# Nanobody mutations against a Mucilaginibacter yixingensis TonB family protein

This site on a TonB family protein from Mucilaginibacter yixingensis asked a binder to satisfy several kinds of chemistry at once. A strand edge exposed hydrogen-bonding backbone groups among aromatic side chains, while a neighboring loop and helix each presented a positively charged arginine. All structures and binding effects here were predicted rather than measured, and may be mistaken.

Target sequence: MGKAQAIKPAAKVNPKNSFTSVVVMHTRAQFPGGSFAMRQFLSDAGRNSVVAHSQHYSGSVNVYFDVDPQGQPTNFKVLQPGLTAAMSNEAIRILKTMPKFTPASYAGKNKVSHWNTFIKF

Starting nanobody: QVQLVESVGGLVQPGDSLRLSCAASGPISFFNIFAWFRQVPGKEREFVSHIVPSGRTYYADSVEGRFTISRDSAKRTVYLQMNTLAPEDTAAYYCAAGDFGEDEGKVPEFYESWGQGTLVTVSS

Here is the predicted structure of the unmutated complex.
């Protein structure tokens, strides 16, 4: 399970009186249930893939996606070279089945995060 | 649980090279990001480099061009090749692993597993 992270911003203050530092919360995007749950979800999808079975494909496929400020996975891409169209489409299909994430945030504002990861078939 | 163990560091002269390795055991397939950090006593941990599954790499400005991160998935090992070492590189070096956005690797608090650290000393 991920933790909220504090990032100290630059101090801002009336120079004659005092300087105040503000601890800023920076949190990462997270799949529901954290890293373990995400890997189990993707591994289960890869293991159960009828397309991968019919293609006799075994191995990891590098993939990319964004998690937008609402927590939705978007902008899916396959980064693994040399895949058939069927395997590339299957990797994308699996990514599209992911649930909503908790989005990344900084100072209370949700932000997009960019994910470079893999699906094991 | 993922366990990370750094190779033995060393005492070297300015201009020397040194290669660190980080052996991972346990369910390391849970993580997408592996990184190196370093720490001088009394200071906060400083980002050095990280690598993602596609092979893309990221470096702190202070080490870019001199240090190279790489990984060997078959050996479950991450490496840091450190060239042109200077006294300013003297620190404890830590490897770390986590699962998060690829451009957020500079934030040490996002990493879920850490090695015990290994000392690299560059004589002055």
């Amino acid at each position: 399970m991920g933790k909220a992270q504090a990032i100290k911003p630059a101090a801002k203050v009336n120079p004659k009186n005092s300087f105040t530092s503000v601890v800023v919360m920076h949190t990462r995007a997270q799949f529901p249930g954290g890293s373990f749950a995400m890997r189990q979800f993707l591994s289960d999808a890869g293991r159960n893939s009828v397309v991968a079975h019919s293609q006799h494909y075994s191995g990891s496929v590098n993939v990319y996606f964004d998690v937008d400020p609402q927590g939705q996975p978007t902008n899916f891409k396959v980064l693994q070279p040399g895949l058939t169209a069927a395997m590339s489409n299957e990797a994308i299909r699996i990514l599209k089945t992911m649930p909503k994430f908790t989005p990344a945030s900084y100072a209370g504002k949700n932000k997009v995060s960019h994910w470079n990861t893999f699906i094991k078939f | 649980q993922v366990q990370l163990v750094e190779s033995v560091g060393g005492l070297v002269q300015p201009g020397d090279s040194l290669r660190l390795s980080c052996a991972a055991s346990g369910p390391i397939s849970f993580f997408n990001i592996f990184a190196w950090f370093r720490q001088v006593p009394g200071k906060e941990r400083e980002f050095v480099s990280h690598i993602v599954p596609s092979g893309r790499t990221y470096y702190a400005d202070s080490v870019e061009g001199r240090f190279t991160i790489s990984r060997d998935s078959a050996k479950r090992t991450v490496y840091l090749q450190m060239n042109t070492l200077a006294p300013e590189d003297t620190a404890a070096y830590y490897c770390a692993a986590g699962d998060f956005g690829e451009d957020e690797g500079k934030v040490p608090e996002f990493y879920e597993s850490w090695g015990q650290g290994t000392l690299v000393t560059v004589s002055s």

Numbering is sequential along each chain, with no antibody scheme applied. At the start, the binder's CDR1 touched the target helix at F36 and R39, and its CDR2 lay against target strand residues N116 to F118. Its CDR3 reached from the target loop around R28 to H114 on the strand.

## Step 1: E102L

The CDR3 mutation E102L was predicted to bind far worse than the starting design. Leucine kept the backbone hydrogen bond with target H114 and added packing against W115, but could not reproduce the glutamate's hydrogen bond to N116. Binder F100 also lost its packing against target R28, so the cost may have extended beyond the mutated position.

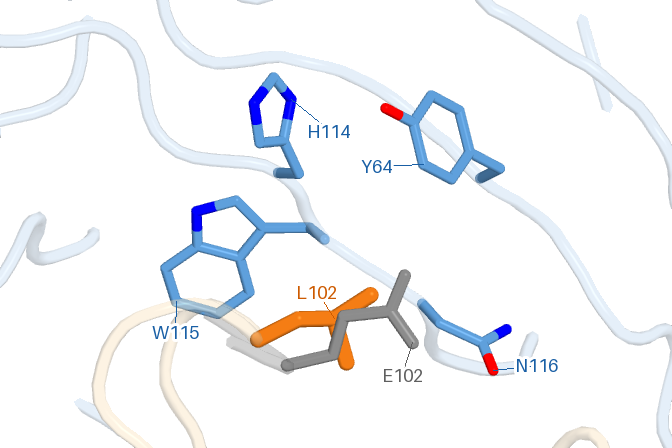
E102L beside target H114, W115 and N116, with the old side chain in gray, the new one in orange and target residues in blue. Each close-up shows one of several predicted models, with close polar atoms joined by dashes; the text counts only contacts that most of the models share.

## Step 2: S29R and F31M

With S29R and F31M in CDR1, predicted binding was much weaker than for the starting design. The backbone hydrogen bond from S29 to target R39 disappeared, as did the light contact of F31 with target F118. The binder shifted and lost hydrogen bonds to target N62 and N116. Repulsion between the new arginine and R39 may have contributed.

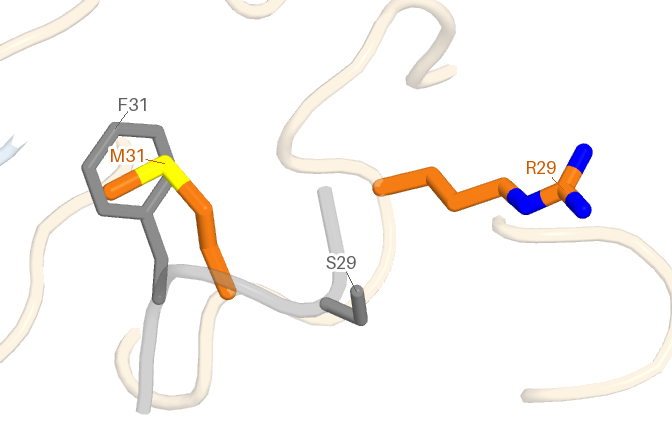
S29R and F31M, with the old binder overlaid on the new pose.

## Step 3: N32L, P53T and F100G

Combining N32L, P53T and F100G made the starting design a far poorer predicted binder. N32 had hydrogen-bonded to the backbone of target N116, P53 had rested against N116 to F118, and F100 had leaned on R28. With a contact residue altered in every CDR, the variant could not be placed reliably.

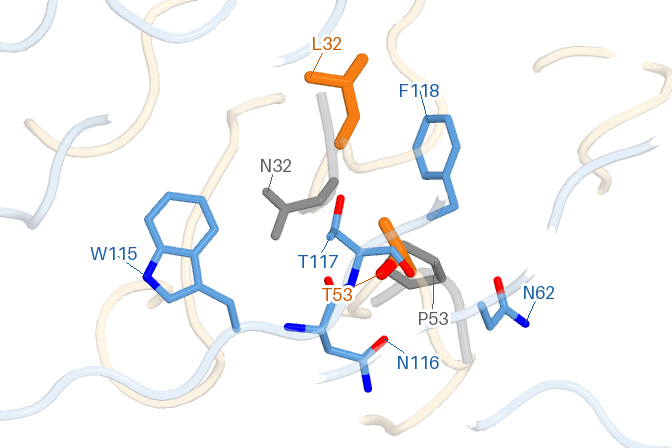
P53T and N32L near target N62 and N116 to F118, with the variant overlaid on the earlier pose.

## Step 4: F100M and V107Y

The CDR3 pair F100M and V107Y was predicted to boost binding over the start, and this variant became the current lead. Valine had only grazed target H26, whereas the longer tyrosine packed against it and formed a hydrogen bond. Methionine exchanged phenylalanine's packing on target R28 for light contact with R28 and W115. The tyrosine seemed the likelier source of the gain, although neither mutation was tried alone.

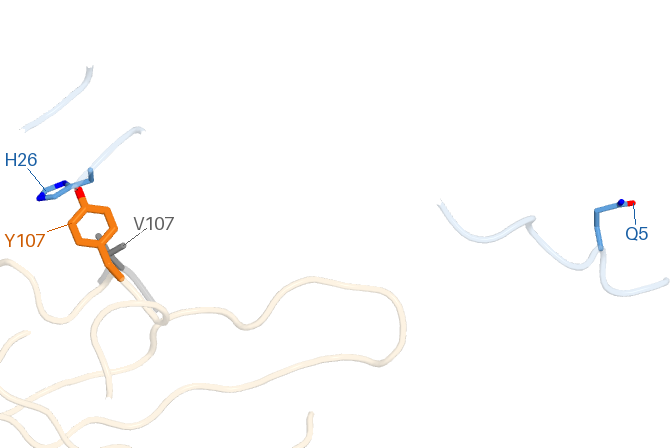
V107Y with target Q5 and H26.

## Step 5: M100G

M100G was predicted to diminish the current lead's binding sharply. Methionine had only brushed target R28 and W115, too little contact to explain why the variant lacked a dependable pose. Glycine allows more backbone motion and may have loosened CDR3.

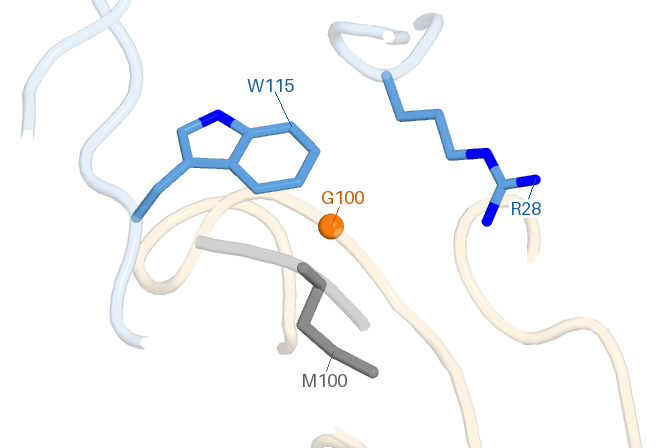
M100G beside target R28 and W115.

## Step 6: F31N, D99Q and F110A

F31N, D99Q and F110A left the current lead far less likely to bind, by the model. In the lead, D99 formed a salt bridge with target R39, F110 lay across H26, T27 and R28, and F31 made only marginal contacts. The variant's placement was uncertain, but removing a charge and a broad aromatic contact together was a plausible cause.

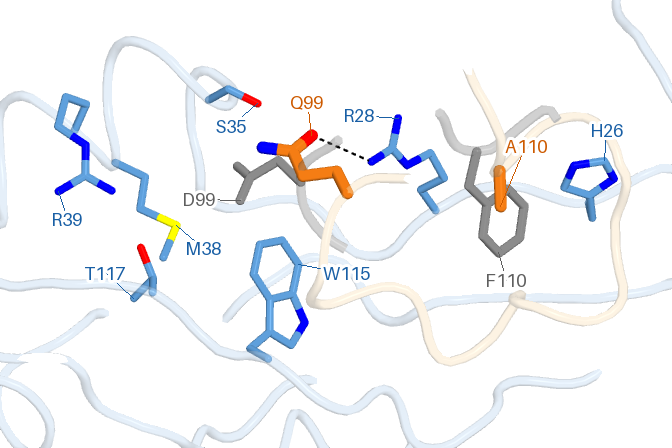
D99Q and F110A among target H26, R28, S35, R39 and W115.

## Step 7: M100W

M100W was predicted to bind much worse than the current lead. The light contacts with target R28 and W115 gave way to no trustworthy pose. Since glycine had also fared badly, the position may need a side chain that supports the loop without the rigid bulk of an indole.

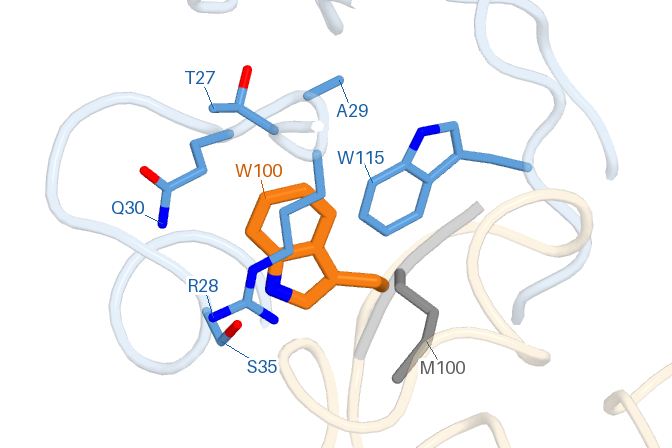
M100W near target R28, S35 and W115, with the variant superimposed on the earlier pose.

## Step 8: F31M, V52I and F110P

Predicted binding was far weaker when the current lead received F31M, V52I and F110P. F31 had skimmed target R39 and F118, V52 had packed against N116, and F110 had both covered the target loop and made a backbone hydrogen bond to R28. Proline lacks an aromatic ring and constrains the backbone, making it a suspect, though the variant could not be positioned with confidence.

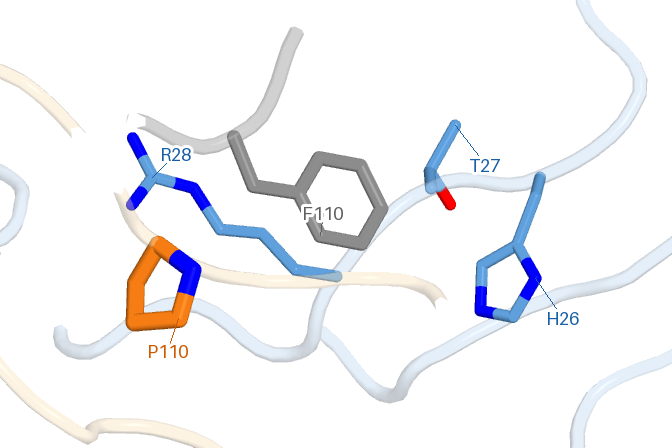
F110P by target H26, T27 and R28, with the variant placed in the earlier pose.

## Step 9: D99E and F110D

D99E with F110D gave a much poorer predicted binder than the current lead. Glutamate kept the salt bridge to target R39 and reached M38 and T117. Aspartate at 110 retained the backbone bond to target R28 but none of the ring's packing. The binder shifted, gaining contacts between its D103 and target H114 while losing packing on N116 and T117. The new contacts apparently did not repay the lost packing.

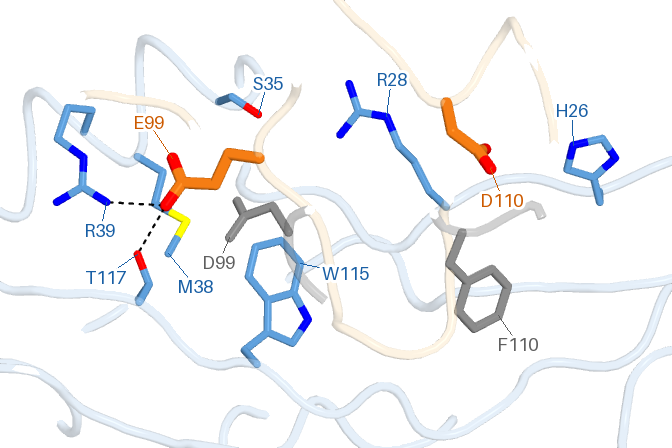
D99E and F110D with target H26, R28, M38, R39 and T117.

## Step 10: E102P and Y107H

E102P and Y107H were predicted to diminish the current lead's binding greatly. E102 had paired its backbone with that of target H114, and Y107 had engaged H26. No reliable pose emerged. Proline has no amide hydrogen and suits strand pairing poorly, which could explain the loss, although the shorter histidine may also have mattered.

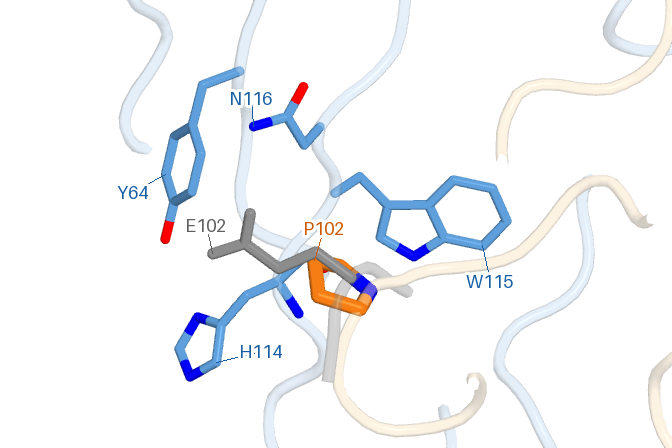
E102P near target H114, W115 and N116, with the variant overlaid on the earlier pose.

## Step 11: E102Y, Y107S and E109N

By the model, a variant with E102Y, Y107S and E109N was much less likely to bind than the current lead. It replaced the glutamate bonded to target N116, the ring lying on H26 and a second glutamate that grazed H26. Serine was probably too short to stand in for tyrosine, but the pose was too uncertain to show this.

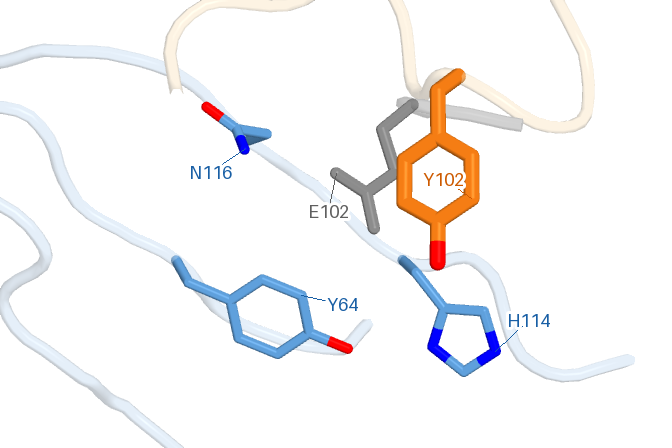
E102Y near target Y64, H114 and N116, with the variant set onto the earlier pose.

## Step 12: F31D and M100Y

The F31D and M100Y variant was predicted to bind far worse than the current lead. F31 had only brushed target R39 and F118, and M100 had done likewise with R28 and W115, so direct contacts did not explain the absence of a credible pose. Either hydrophobic residue may have helped to shape the binder's own loops.

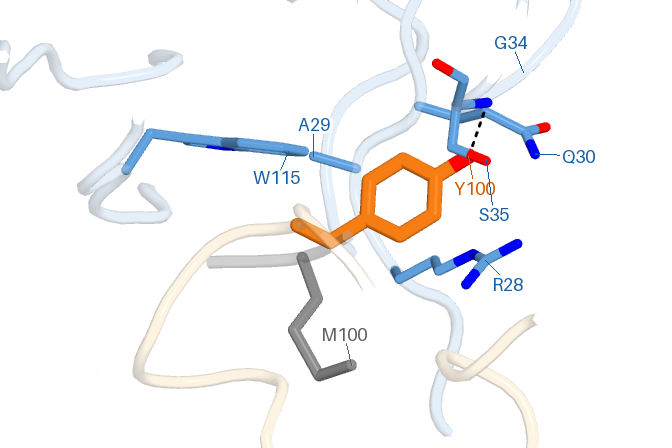
M100Y among target R28, A29, S35 and W115.

## Step 13: G101M and D103T

With G101M and D103T, predicted binding was much weaker than the current lead's. G101 had lightly touched target S113 to W115, and D103 had grazed H114. The variant had no dependable placement. A side chain at 101 may have crowded the neighboring backbone pairing, though the two mutations were not separated.

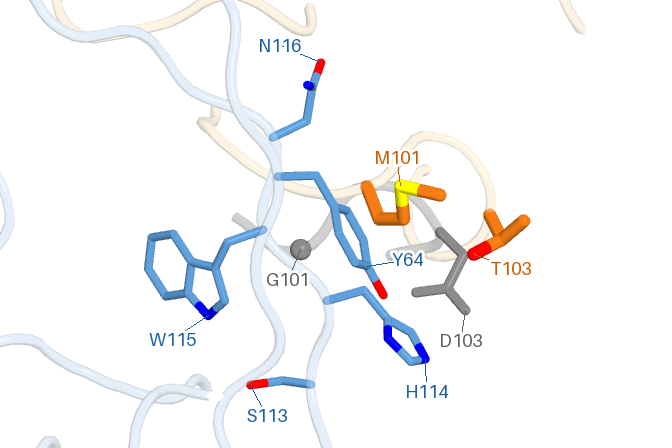
G101M and D103T alongside target S113 to N116.

## Step 14: F30V

F30V in CDR1 was predicted to bind better than the current lead and was carried forward. Phenylalanine had packed against target R39 and made a backbone hydrogen bond to it. Valine instead settled against S35 and F36 as the pose shifted, and binder D99 lost its salt bridge to R39. A compact hydrophobic side chain seemed to fit the helix well enough to outweigh those losses.

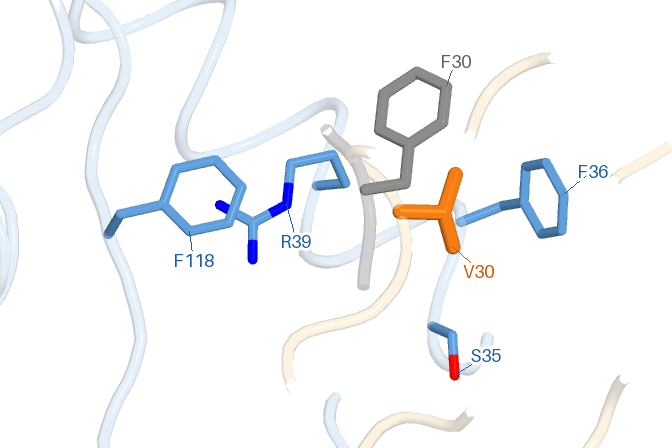
F30V with target S35, F36, R39 and F118.

## Step 15: S29D, D99S and E102I

S29D, D99S and E102I together produced a better predicted binder, which became the current lead. D29 kept the backbone bond to target R39 and added packing on F118 and a salt bridge with K120. S99 retained its backbone bond to target R28 and packing on S35, but gave up the S35 hydrogen bond and W115 contact. I102 preserved the backbone pairing with target H114 and packing on H114 and N116, without the hydrogen bond to N116.

Elsewhere, binder P53 gained a hydrogen bond to target N62, and binder E104 engaged target R28 and A29. Given E102L in step 1, either beta-branched isoleucine suited the strand better than leucine or the accompanying mutations covered its cost.

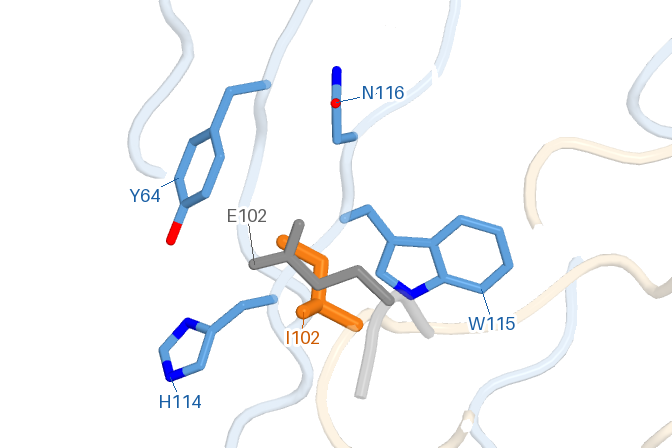
E102I beside target Y64, H114, W115 and N116.

## Step 16: D29T and Y107F

D29T and Y107F were predicted to diminish the current lead's binding severely. Neutral threonine lost the salt bridge to target K120 and held no stable contact, while phenylalanine still packed against H26. In the shifted pose, binder V30 left target S35 and F36, and binder N32 lost its bond to N116. This pattern pointed toward position 29 without isolating it.

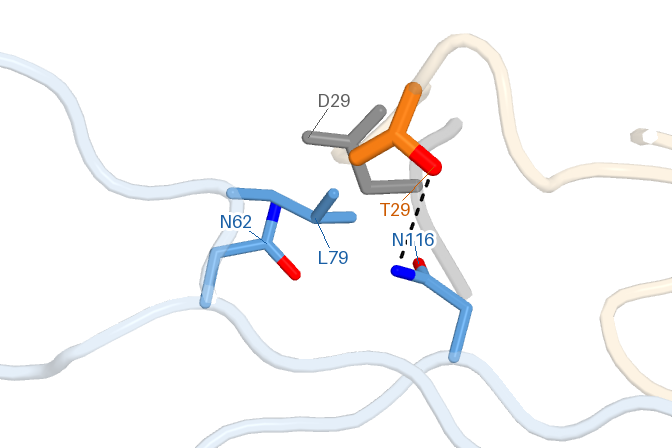
D29T with target N62, L79 and N116, the old binder overlaid on the new pose.

## Step 17: V30D and K106Y

V30D with K106Y made the current lead far less likely to bind, by the model. Valine had packed against target S35, F36 and R39, whereas aspartate only grazed R39. The binder moved, and its D29 lost contacts with R39 and F118. Neither residue at 106 touched the target consistently, so placing a charge at the hydrophobic helix contact was the likelier cause.

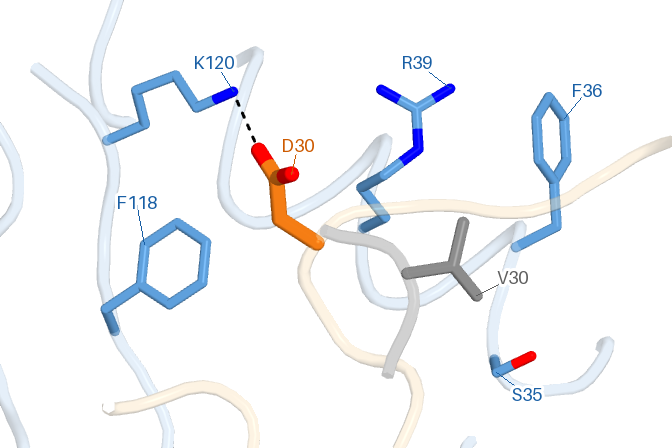
V30D near target S35, F36, R39 and K120.

## Step 18: G101I

G101I was predicted to bind much worse than the current lead. Where glycine had made only light contact, isoleucine paired its backbone with target H114 and packed against H114 to N116. The pose shifted, however: binder V2 and P27 met target F36, while D29 lost its bonds to R39 and K120 and V30 left S35. The local gain apparently came at the expense of CDR1's fit.

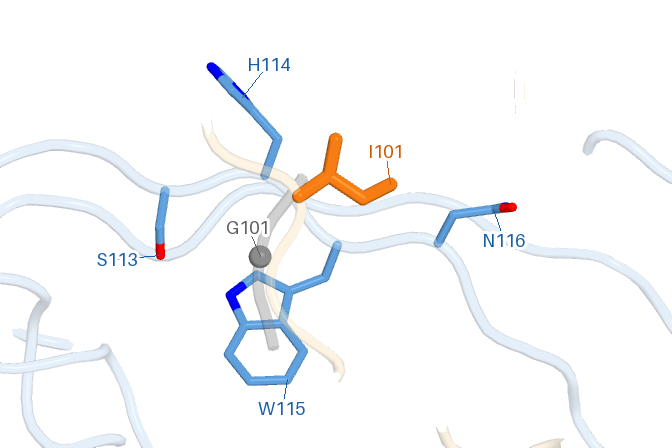
G101I alongside target S113, H114, W115 and N116.

## The final design

The best design came from step 15 and carried S29D, F30V, D99S, F100M, E102I and V107Y. It was predicted to bind far better than the start, with a confidently modelled interface.

Final sequence: QVQLVESVGGLVQPGDSLRLSCAASGPIDVFNIFAWFRQVPGKEREFVSHIVPSGRTYYADSVEGRFTISRDSAKRTVYLQMNTLAPEDTAAYYCAAGSMGIDEGKYPEFYESWGQGTLVTVSS

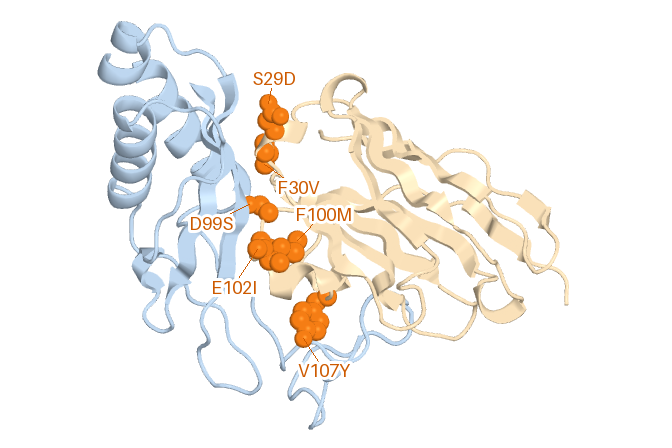
The whole final complex, with the target in pale blue, the binder in pale orange and side chains that differ from the start as orange spheres.

## What the predictions favored

Around the target helix, the predictions favored a compact hydrophobic residue at binder position 30, the only gain traced to a single mutation. They also appeared to favor aspartate at 29, within reach of target K120.

Along the strand, the favored design paired the backbone of binder I102 with target H114. Its small polar N32 and S54 hydrogen-bonded to target N116, with V52 and P53 supplying packing. At the target loop, aromatic rings at binder 107 and 110 covered H26 to R28, while the glutamates at 104 and 112 and the backbone of S99 held R28.

The predictions argued against glycine or tryptophan at binder position 100, a bulky residue at 101 and leucine at 102. Combined mutations gave less direct warnings against aspartate at 30, proline at 102 and replacing F31 or F110. Even residues with little target contact could be costly to change, and extra local contacts did not help when the rest of the binder was displaced.